User: How does this antibody Fv sit on its target, a toxin from Betaproteobacteria?

Target: MSRVRLRPQAELDILEIWTYIAEDNFAAADRWVDALNDSFALWATQPALGRPRDEVDAGLRSLAFGRYVVFYETLADGIDVIRVLHGSRDVDQAFNR

Starting design: VH: QVQLVQSGAEVKKPGASVKVSCKASGYTFRHDFFNWMRQAPGQGLEWMGWILAKLGLTKYADKFQGRVTFTLDTSISTAYMELSRLRSDDTAVYYCARGRNPLLLVPVYWGQGTLVTVSS VL: DVVMTQSPLSLPVTLGQPASISCRSSQSLEDNDVGSSLHWYLQKPGQSPQLLIYKISKRFSGVPDRFSGSGSGTDFTLKISRVEAEDVGVYYCMQSSLIDSTFGQGTKLEIK

Predicted structure:
């Protein structure tokens, strides 16, 4: 019903995070990615839920997920996930600013 | 110790496809990056890409993009590499290899290699 | 793509003497988002490659302590403190990352 789309950069972000956790604990890595996907599905039903982040890029929104921040844009029927960044990351650098 | 056993040598004509199998003993390809490499006779090693079952992801080296496909059959712990539109310069020994925690991206365990000869 | 360049390509060594193999990457392997790191393999005649050193300097299980790795950025080195007959083969450096991996050309070590 509600759509979740992942940009290539978001897929790489998720892969990097999953790999980082998995080198310590596979079960924790699996739980993390499963919980993230559940959150994406929920957020896709309410695309306007996130905070507007137009100061970074026009139309961008963000939501927290534990220590991470998920950056997305709305779709007519869901969300388009742009980046998944650790909360300590420099947002300007990650978006080439 | 993990063993990876590959399918036997193959002789193919230009334009054909080849599918090499790689079976892991008592193990399913769930969390590891399963890599494919090749080595032409007298030449060095060349990375072809990886497949990761947990996230449903593949990565192909640019040189092979569009000609190679990696698949898994987790029920029999077997990985496959299929290379299409074969040319004589695809003659090589093909290797599968996997990582292992904490060396997920690093090929640690290698198969014995599969010679694929492409000749008219 | 990251290009890995090894030198020398041919390395004749007297038994018991040290050996050194250099590997240079076309891009820095430090502090990137794709998990880049540098590893060393030995391929003995007629065998599949075997891992010697991973993440620049860490010896893989069962690898003798006469093997050591060092380096940073774009320049990396494998050293063998005393070459033994079983060390004969072709040595490869390999850069690994989430988006690509590349091997050096190989260094053939021979006993002269």
């Amino acid at each position: 019903m509600s759509r979740v789309r992942l940009r290539p950069q978001a897929e790489l972000d998720i892969l990097e995070i999953w790999t980082y956790i998995a080198e310590d604990n596979f079960a924790a890595a699996d739980r993390w990615v499963d919980a993230l996907n559940d959150s994406f599905a929920l957020w896709a039903t309410q695309p306007a839920l996130g905070r507007p982040r137009d100061e970074v890029d026009a139309g961008l929104r963000s939501l927290a997920f534990g220590r991470y921040v998920v950056f997305y844009e709305t779709l007519a029927d869901g969300i388009d996930v742009i980046r998944v960044l650790h909360g300590s990351r420099d947002v300007d650098q990650a978006f080439n600013r | 110790q993990v063993q990876l056993v590959q399918s036997g040598a193959e002789v193919k004509k230009p334009g054909a496809s080849v599918k090499v199998s790689c079976k892991a003993s008592g193990y399913t390809f769930r969390h590891d990056f399963f890599n494919w490499m090749r080595q032409a006779p007298g030449q060095g090693l060349e990375w072809m890409g990886w497949i990761l079952a947990k996230l449903g992801l593949t990565k192909y080296a640019d040189k092979f993009q569009g000609r190679v496909t990696f698949t898994l059959d987790t029920s029999i712990s077997t990985a496959y590499m299929e290379l299409s539109r074969l040319r004589s310069d695809d003659t090589a020994v093909y290797y599968c290899a996997r990582g292992r925690n904490p060396l997920l991206l690093v090929p640690v365990y290698w198969g014995q290699g599969t010679l694929v000869t492409v000749s008219s | 793509d990251v290009v890995m360049t090894q030198s020398p390509l041919s390395l004749p060594v007297t038994l018991g003497q040290p050996a050194s193999i250099s590997c240079r990457s076309s891009q820095s392997l430090e502090d990137n988002d794709v998990g880049s790191s540098l590893h060393w393999y030995l391929q003995k005649p007629g065998q599949s490659p075997q891992l010697l050193i991973y993440k620049i300097s860490k010896r893989f299980s069962g690898v003798p302590d006469r093997f050591s790795g060092s380096g940073s950025g774009t320049d990396f080195t494998l050293k063998i403190s005393r070459v033994e007959a079983e060390d004969v083969g072709v040595y490869y450096c390999m850069q690994s990352s989430l988006i690509d991996s590349t091997f050096g050309q190989g260094t053939k070590l021979e006993i002269k």

Model: It covers a largely helical patch. VH Phe33, Trp50, Leu52, Leu55 and Leu57 gather around the target's Leu15 and Trp18, while VH His31 and Leu104 meet its Phe26. VH Lys54 forms salt bridges with target Asp30 and Asp34, and VL Leu98 and Ile99 rest against target Leu12.

All structures and binding changes here are computational predictions, not observations. Numbering runs sequentially along each chain.

User: What does VH H31V/L55N do?

Model: VH His31 touches target Trp18 and Phe26 and hydrogen-bonds to Asp30; VH Leu55 contacts target Leu15, Trp18 and Val33. The variant is predicted to bind more weakly than the start, which remains the reference, meaning the best design so far. No reliable pose emerges. Losing a hydrogen bond or putting an amide against a hydrophobic patch could each be responsible.

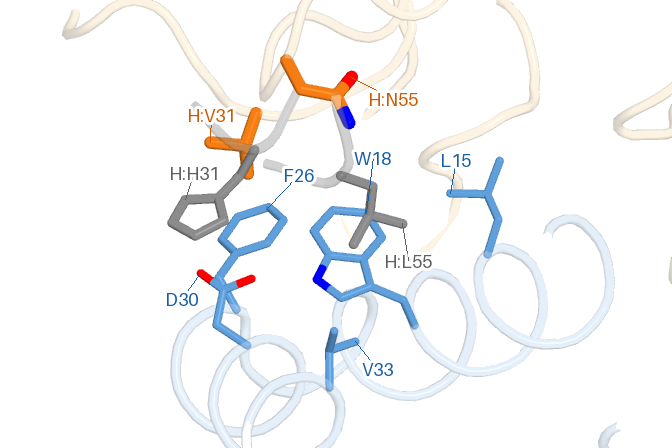
VH H31V/L55N near target Leu15, Trp18, Phe26 and Asp30, with old side chains gray, new ones orange and target residues blue. In every panel, a dashed line is a polar contact in that particular model; the text follows the consensus of the predictions, so the two can differ.

User: And VH P102L/L104D?

Model: VH Pro102 grazes target Glu23, and VH Leu104 lies against target Ala22, Glu23 and Phe26. The pair scores below the reference. Its placement is uncertain, but aspartate plausibly gives up nonpolar packing while bringing negative charge near Glu23.

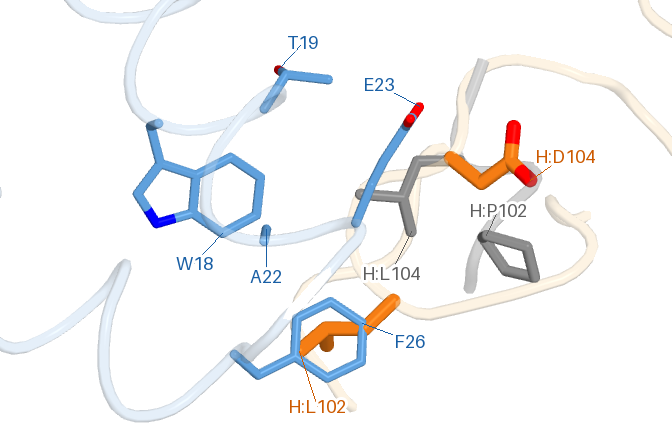
VH P102L/L104D, overlaid on the reference pose, with target Ala22, Glu23 and Phe26.

User: What about VH L104H alone?

Model: This replaces the same leucine over target Ala22, Glu23 and Phe26, and is predicted to weaken binding. There is no dependable structure, though the single mutation suggests that leucine suits this surface better than a polar ring.

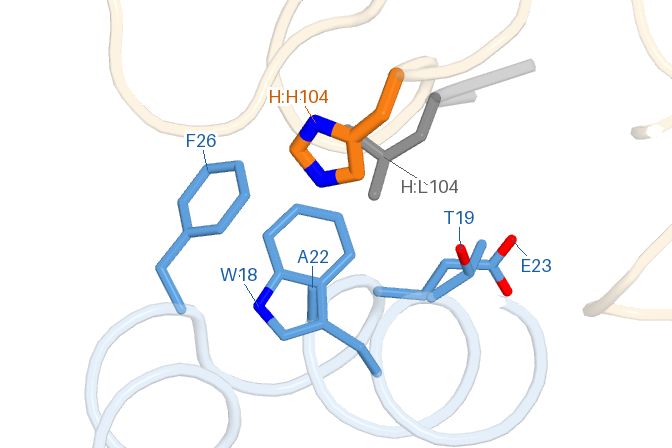
VH L104H beside target Ala22, Glu23 and Phe26.

User: How does VH D32L fare?

Model: VH Asp32 only brushes target Phe26. The mutation is predicted to be helpful and enters the reference. The leucine makes no consistent target contact, but neighboring VH His31 now packs against target Asp30. Removing negative charge near an acidic surface, or settling the loop, may explain the gain.

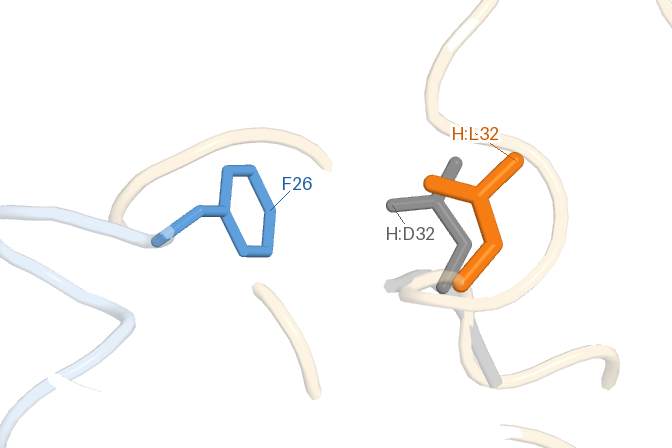
VH D32L beside target Phe26.

User: What happens with VH K54R?

Model: In the current reference, VH Lys54 leans on target Trp18 and Asp30. The variant scores far below it and is set aside. No trustworthy pose results, so contacts cannot explain why a change that preserves charge costs so much.

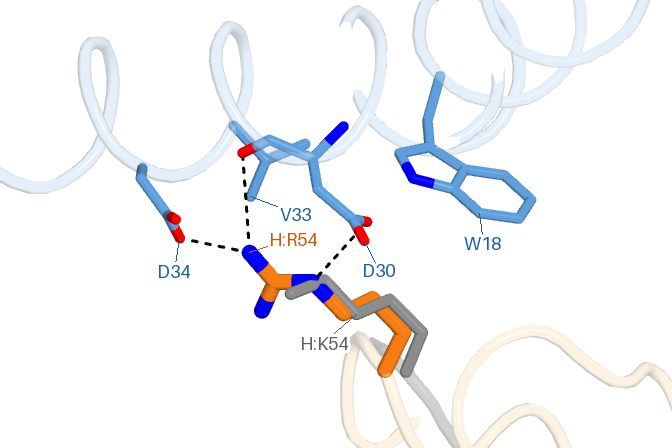
VH K54R with target Trp18, Asp30 and Asp34.

User: And VH K54L/L55M?

Model: This changes that lysine along with VH Leu55, which meets target Leu15, Trp18 and Val33. The variant is predicted to bind much more weakly. Its binding mode is unresolved; lost positive charge near the target's aspartates or altered hydrophobic packing could contribute.

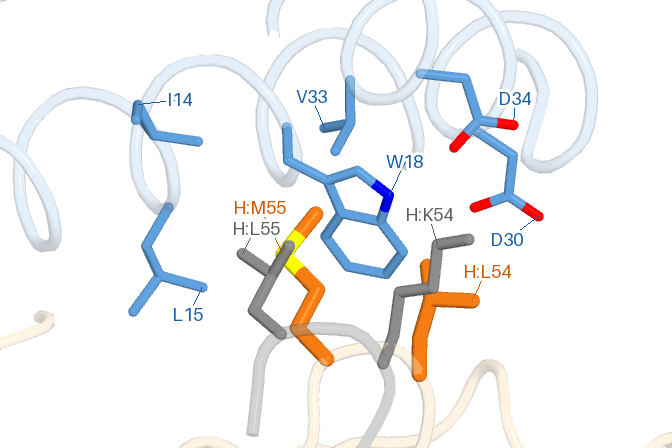
VH K54L/L55M, overlaid on the reference pose, with target Leu15, Trp18, Asp30 and Val33.

User: What does the trial of VH N101R/P102R show?

Model: VH Asn101 currently touches target Glu23 and hydrogen-bonds to its backbone, while VH Pro102 just reaches that residue. The pair is predicted to strengthen binding and is carried forward. VH Arg101 lies against target Phe26, and VH Arg102 forms a salt bridge with target Asp24. The backbones of VH Leu103 and Leu104 gain hydrogen bonds to target Glu23, and VH Thr28 meets target Phe26. Complementary charge and a reseated loop probably help, though neither mutation can be credited alone.

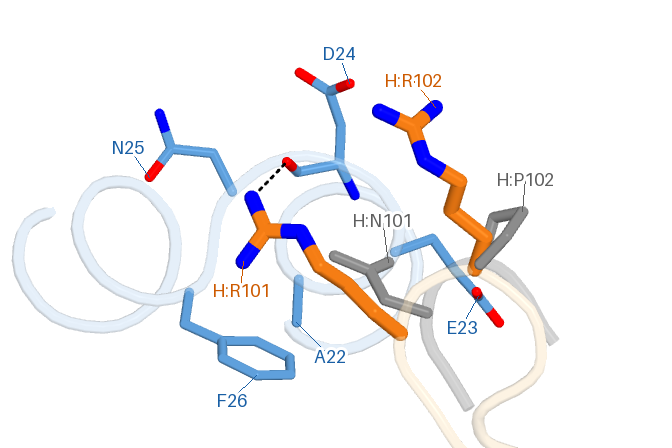
VH N101R/P102R with target Glu23, Asp24 and Phe26.

User: How about VH L52Y/R102T?

Model: VH Leu52 sits against target Trp18, and VH Arg102 pairs with target Asp24. This is predicted to be very harmful. The variant cannot be placed reliably, but tyrosine may crowd the tryptophan, and threonine cannot keep the salt bridge.

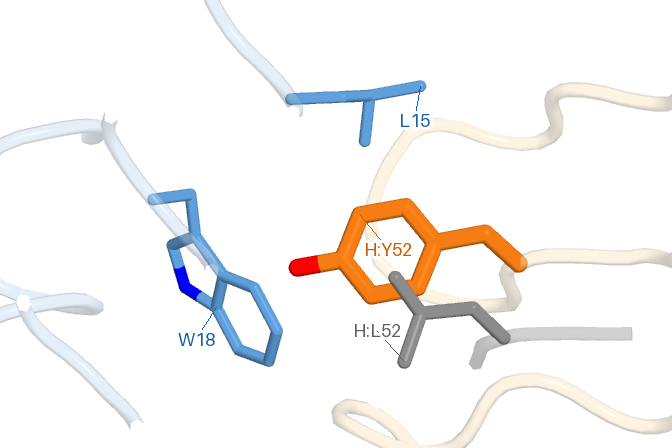
VH L52Y beside target Leu15 and Trp18.

User: And VH H31F/L104I?

Model: VH His31 contacts target Trp18 and Phe26 and hydrogen-bonds to Asp30; VH Leu104 covers target Ala22, Glu23 and Phe26. The pair is predicted to be harmless, scoring about level with the reference, which stays. VH Phe31 touches the same residues without the hydrogen bond. VH Ile104 keeps leucine's contacts and adds target Trp18 and Thr19. Preserved packing may suffice, or a gain may offset a loss.

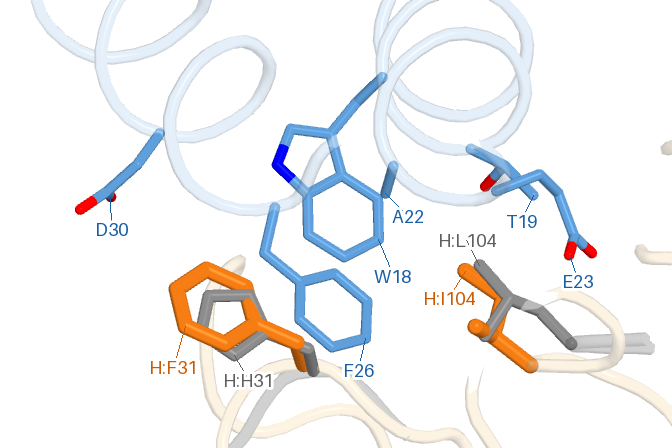
VH H31F/L104I with target Trp18, Thr19, Phe26 and Asp30.

User: What comes of VH K54R/R102H?

Model: VH Lys54 now touches target Trp18 and Asp30 and forms a salt bridge with Asp34, while VH Arg102 pairs with target Asp24. The variant is predicted to bind more tightly and becomes the reference. VH Arg54 keeps the packing and bridges both Asp30 and Asp34. VH His102 trades the Asp24 pairing for a hydrogen bond to target Glu23's backbone. Since K54R alone scores far lower in an earlier background, its value seems to depend on the surrounding design, perhaps the altered CDR-H3 loop.

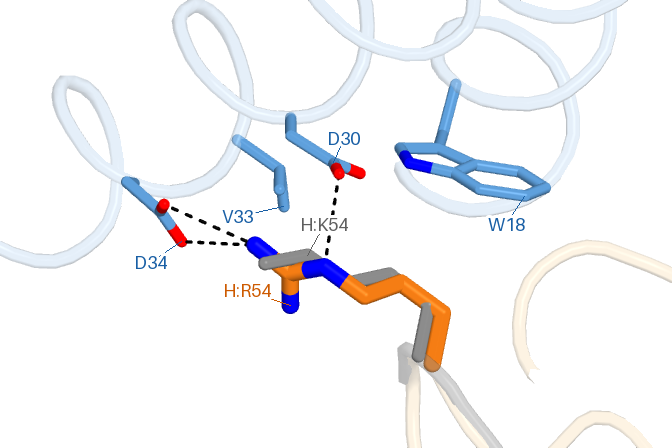
VH K54R among target Trp18, Asp30, Val33 and Asp34.

User: What about VH R54K with VL L98V?

Model: VH Arg54 engages target Trp18, Asp30 and Asp34, and VL Leu98 rests on target Leu15, Glu16 and Thr19. The combination scores below the reference. VL Val98 retains those partners, but VH Lys54 lacks the Asp34 bridge, a plausible cause. New contacts, VH Leu105 with target Thr19 and a VL Asp33 salt bridge to target Arg89, apparently do not compensate.

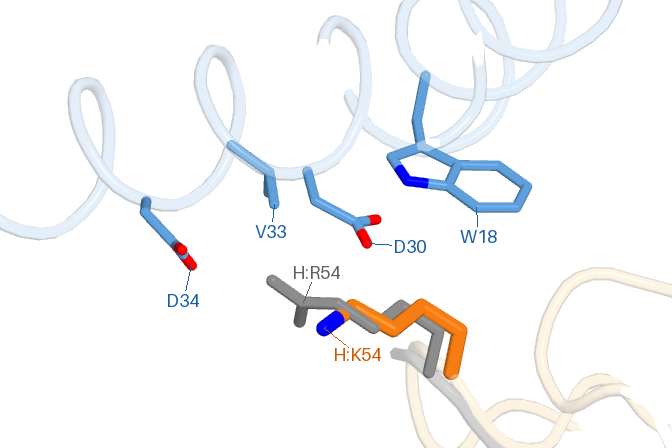
VH R54K with target Trp18, Asp30 and Asp34.

User: And VH R101P?

Model: VH Arg101 lies against target Phe26. The mutation is predicted to be harmful. Proline still touches Phe26, while VL Leu98 loses target Thr19 and VL Val34 gains target Glu16. Lost charge or a stiffer backbone may shift how the Fv sits.

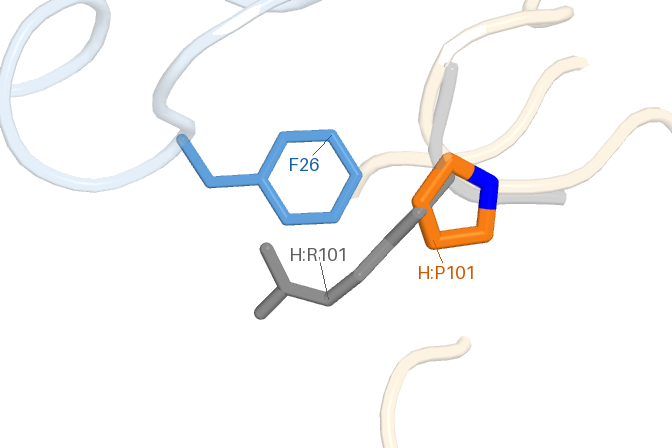
VH R101P beside target Phe26.

User: How does VH R54K/L103N do?

Model: VH Arg54 bridges target Asp30 and Asp34, and VH Leu103 hydrogen-bonds through its backbone to target Glu23. The pair is predicted to weaken binding greatly. VH Asn103 keeps that bond, but the Asp34 bridge disappears again. VL Asp33 pairs with target Arg89 yet approaches the like-charged target Glu16, and VL Leu98 reaches target Leu12. The lost bridge and repulsion may contribute, without clearly explaining so large a drop.

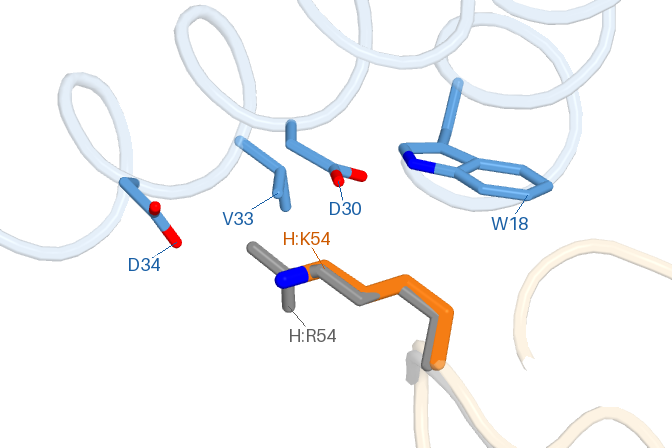
VH R54K near target Trp18, Asp30, Val33 and Asp34.

User: What about VH L104N with VL D33S?

Model: VH Leu104 covers target Ala22, Glu23 and Phe26, with a backbone hydrogen bond to Glu23; VL Asp33 skims target Glu16. The variant is predicted to bind more weakly. VH Asn104 loses that bond and only grazes target Trp18, Glu23 and Phe26, while VL Ser33 remains peripheral. VH Phe33 leaves target Leu15, although VH Leu32 gains target Phe26. Poorer packing at VH 104 is the likelier cause, consistent with the other polar replacements there.

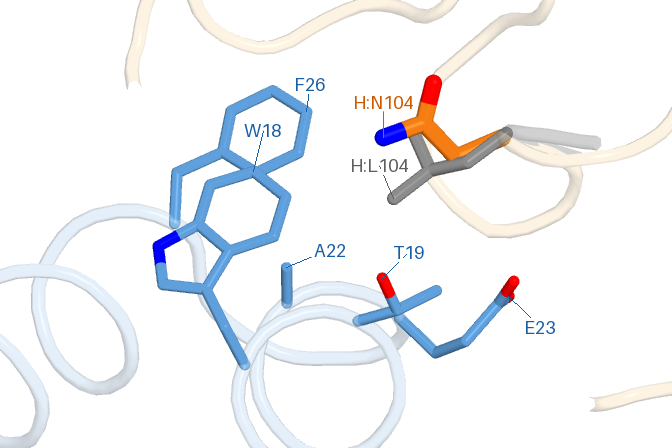
VH L104N with target Trp18, Ala22, Glu23 and Phe26.

User: And VH H31I/L57R?

Model: VH His31 meets target Trp18, Phe26 and Asp30, hydrogen-bonding to the aspartate, and VH Leu57 touches target Glu11 and Leu15. This trial scores far below the reference. No convincing pose emerges. Isoleucine may substitute poorly for a flat ring, or arginine may disturb packing on Leu15.

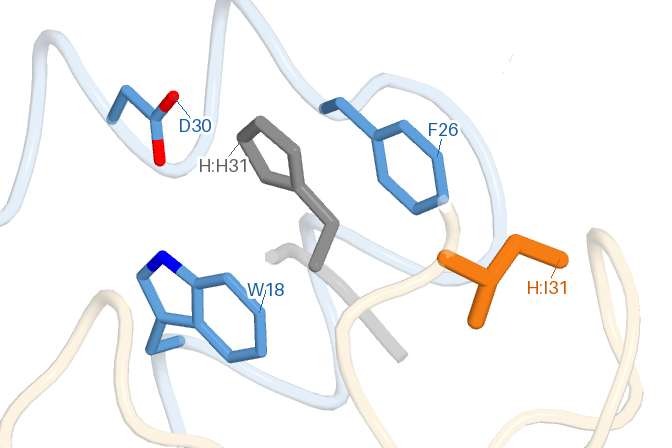
VH H31I, overlaid on the reference pose, with target Trp18, Phe26 and Asp30.

User: Which design comes out best overall?

Model: The one carrying VH D32L/K54R/N101R/P102H, with VL unchanged. It is predicted to bind much more tightly than the start, and its interface is modelled with confidence.

Final design: VH: QVQLVQSGAEVKKPGASVKVSCKASGYTFRHLFFNWMRQAPGQGLEWMGWILARLGLTKYADKFQGRVTFTLDTSISTAYMELSRLRSDDTAVYYCARGRRHLLLVPVYWGQGTLVTVSS VL: DVVMTQSPLSLPVTLGQPASISCRSSQSLEDNDVGSSLHWYLQKPGQSPQLLIYKISKRFSGVPDRFSGSGSGTDFTLKISRVEAEDVGVYYCMQSSLIDSTFGQGTKLEIK

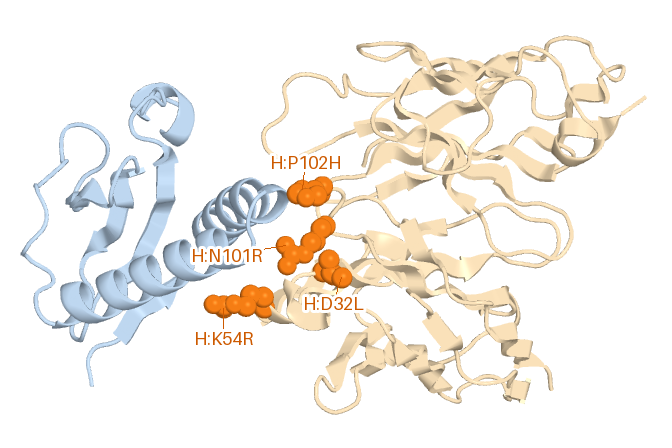
The whole final complex, with the target pale blue, the binder pale orange and side chains that differ from the start as orange spheres.

User: What does this target want from a binder?

Model: The predictions favor a hydrophobic center with partners for the surrounding acids. VH Phe33, Trp50, Leu52, Leu55 and Leu57, with VL Leu98, cover the target's Leu15 and Trp18 patch. Near target Phe26, VH 104 suits leucine or isoleucine, and VH 31 appears to suit a ring, histidine or phenylalanine, though that evidence comes from paired mutations.

At the edges, they favor leucine over aspartate at VH 32, arginine at VH 101, and a CDR-H3 loop that hydrogen-bonds to target Glu23. Alongside that loop and VH His102, they favor VH Arg54 spanning target Asp30 and Asp34.

They disfavor polar residues at VH 104 and proline at VH 101. Less certainly, they argue against extra bulk at VH 52, polar residues at VH 55, 57 and 103, and losing the charge at VH 54. Even a lysine-to-arginine swap needs judging in the design that will carry it.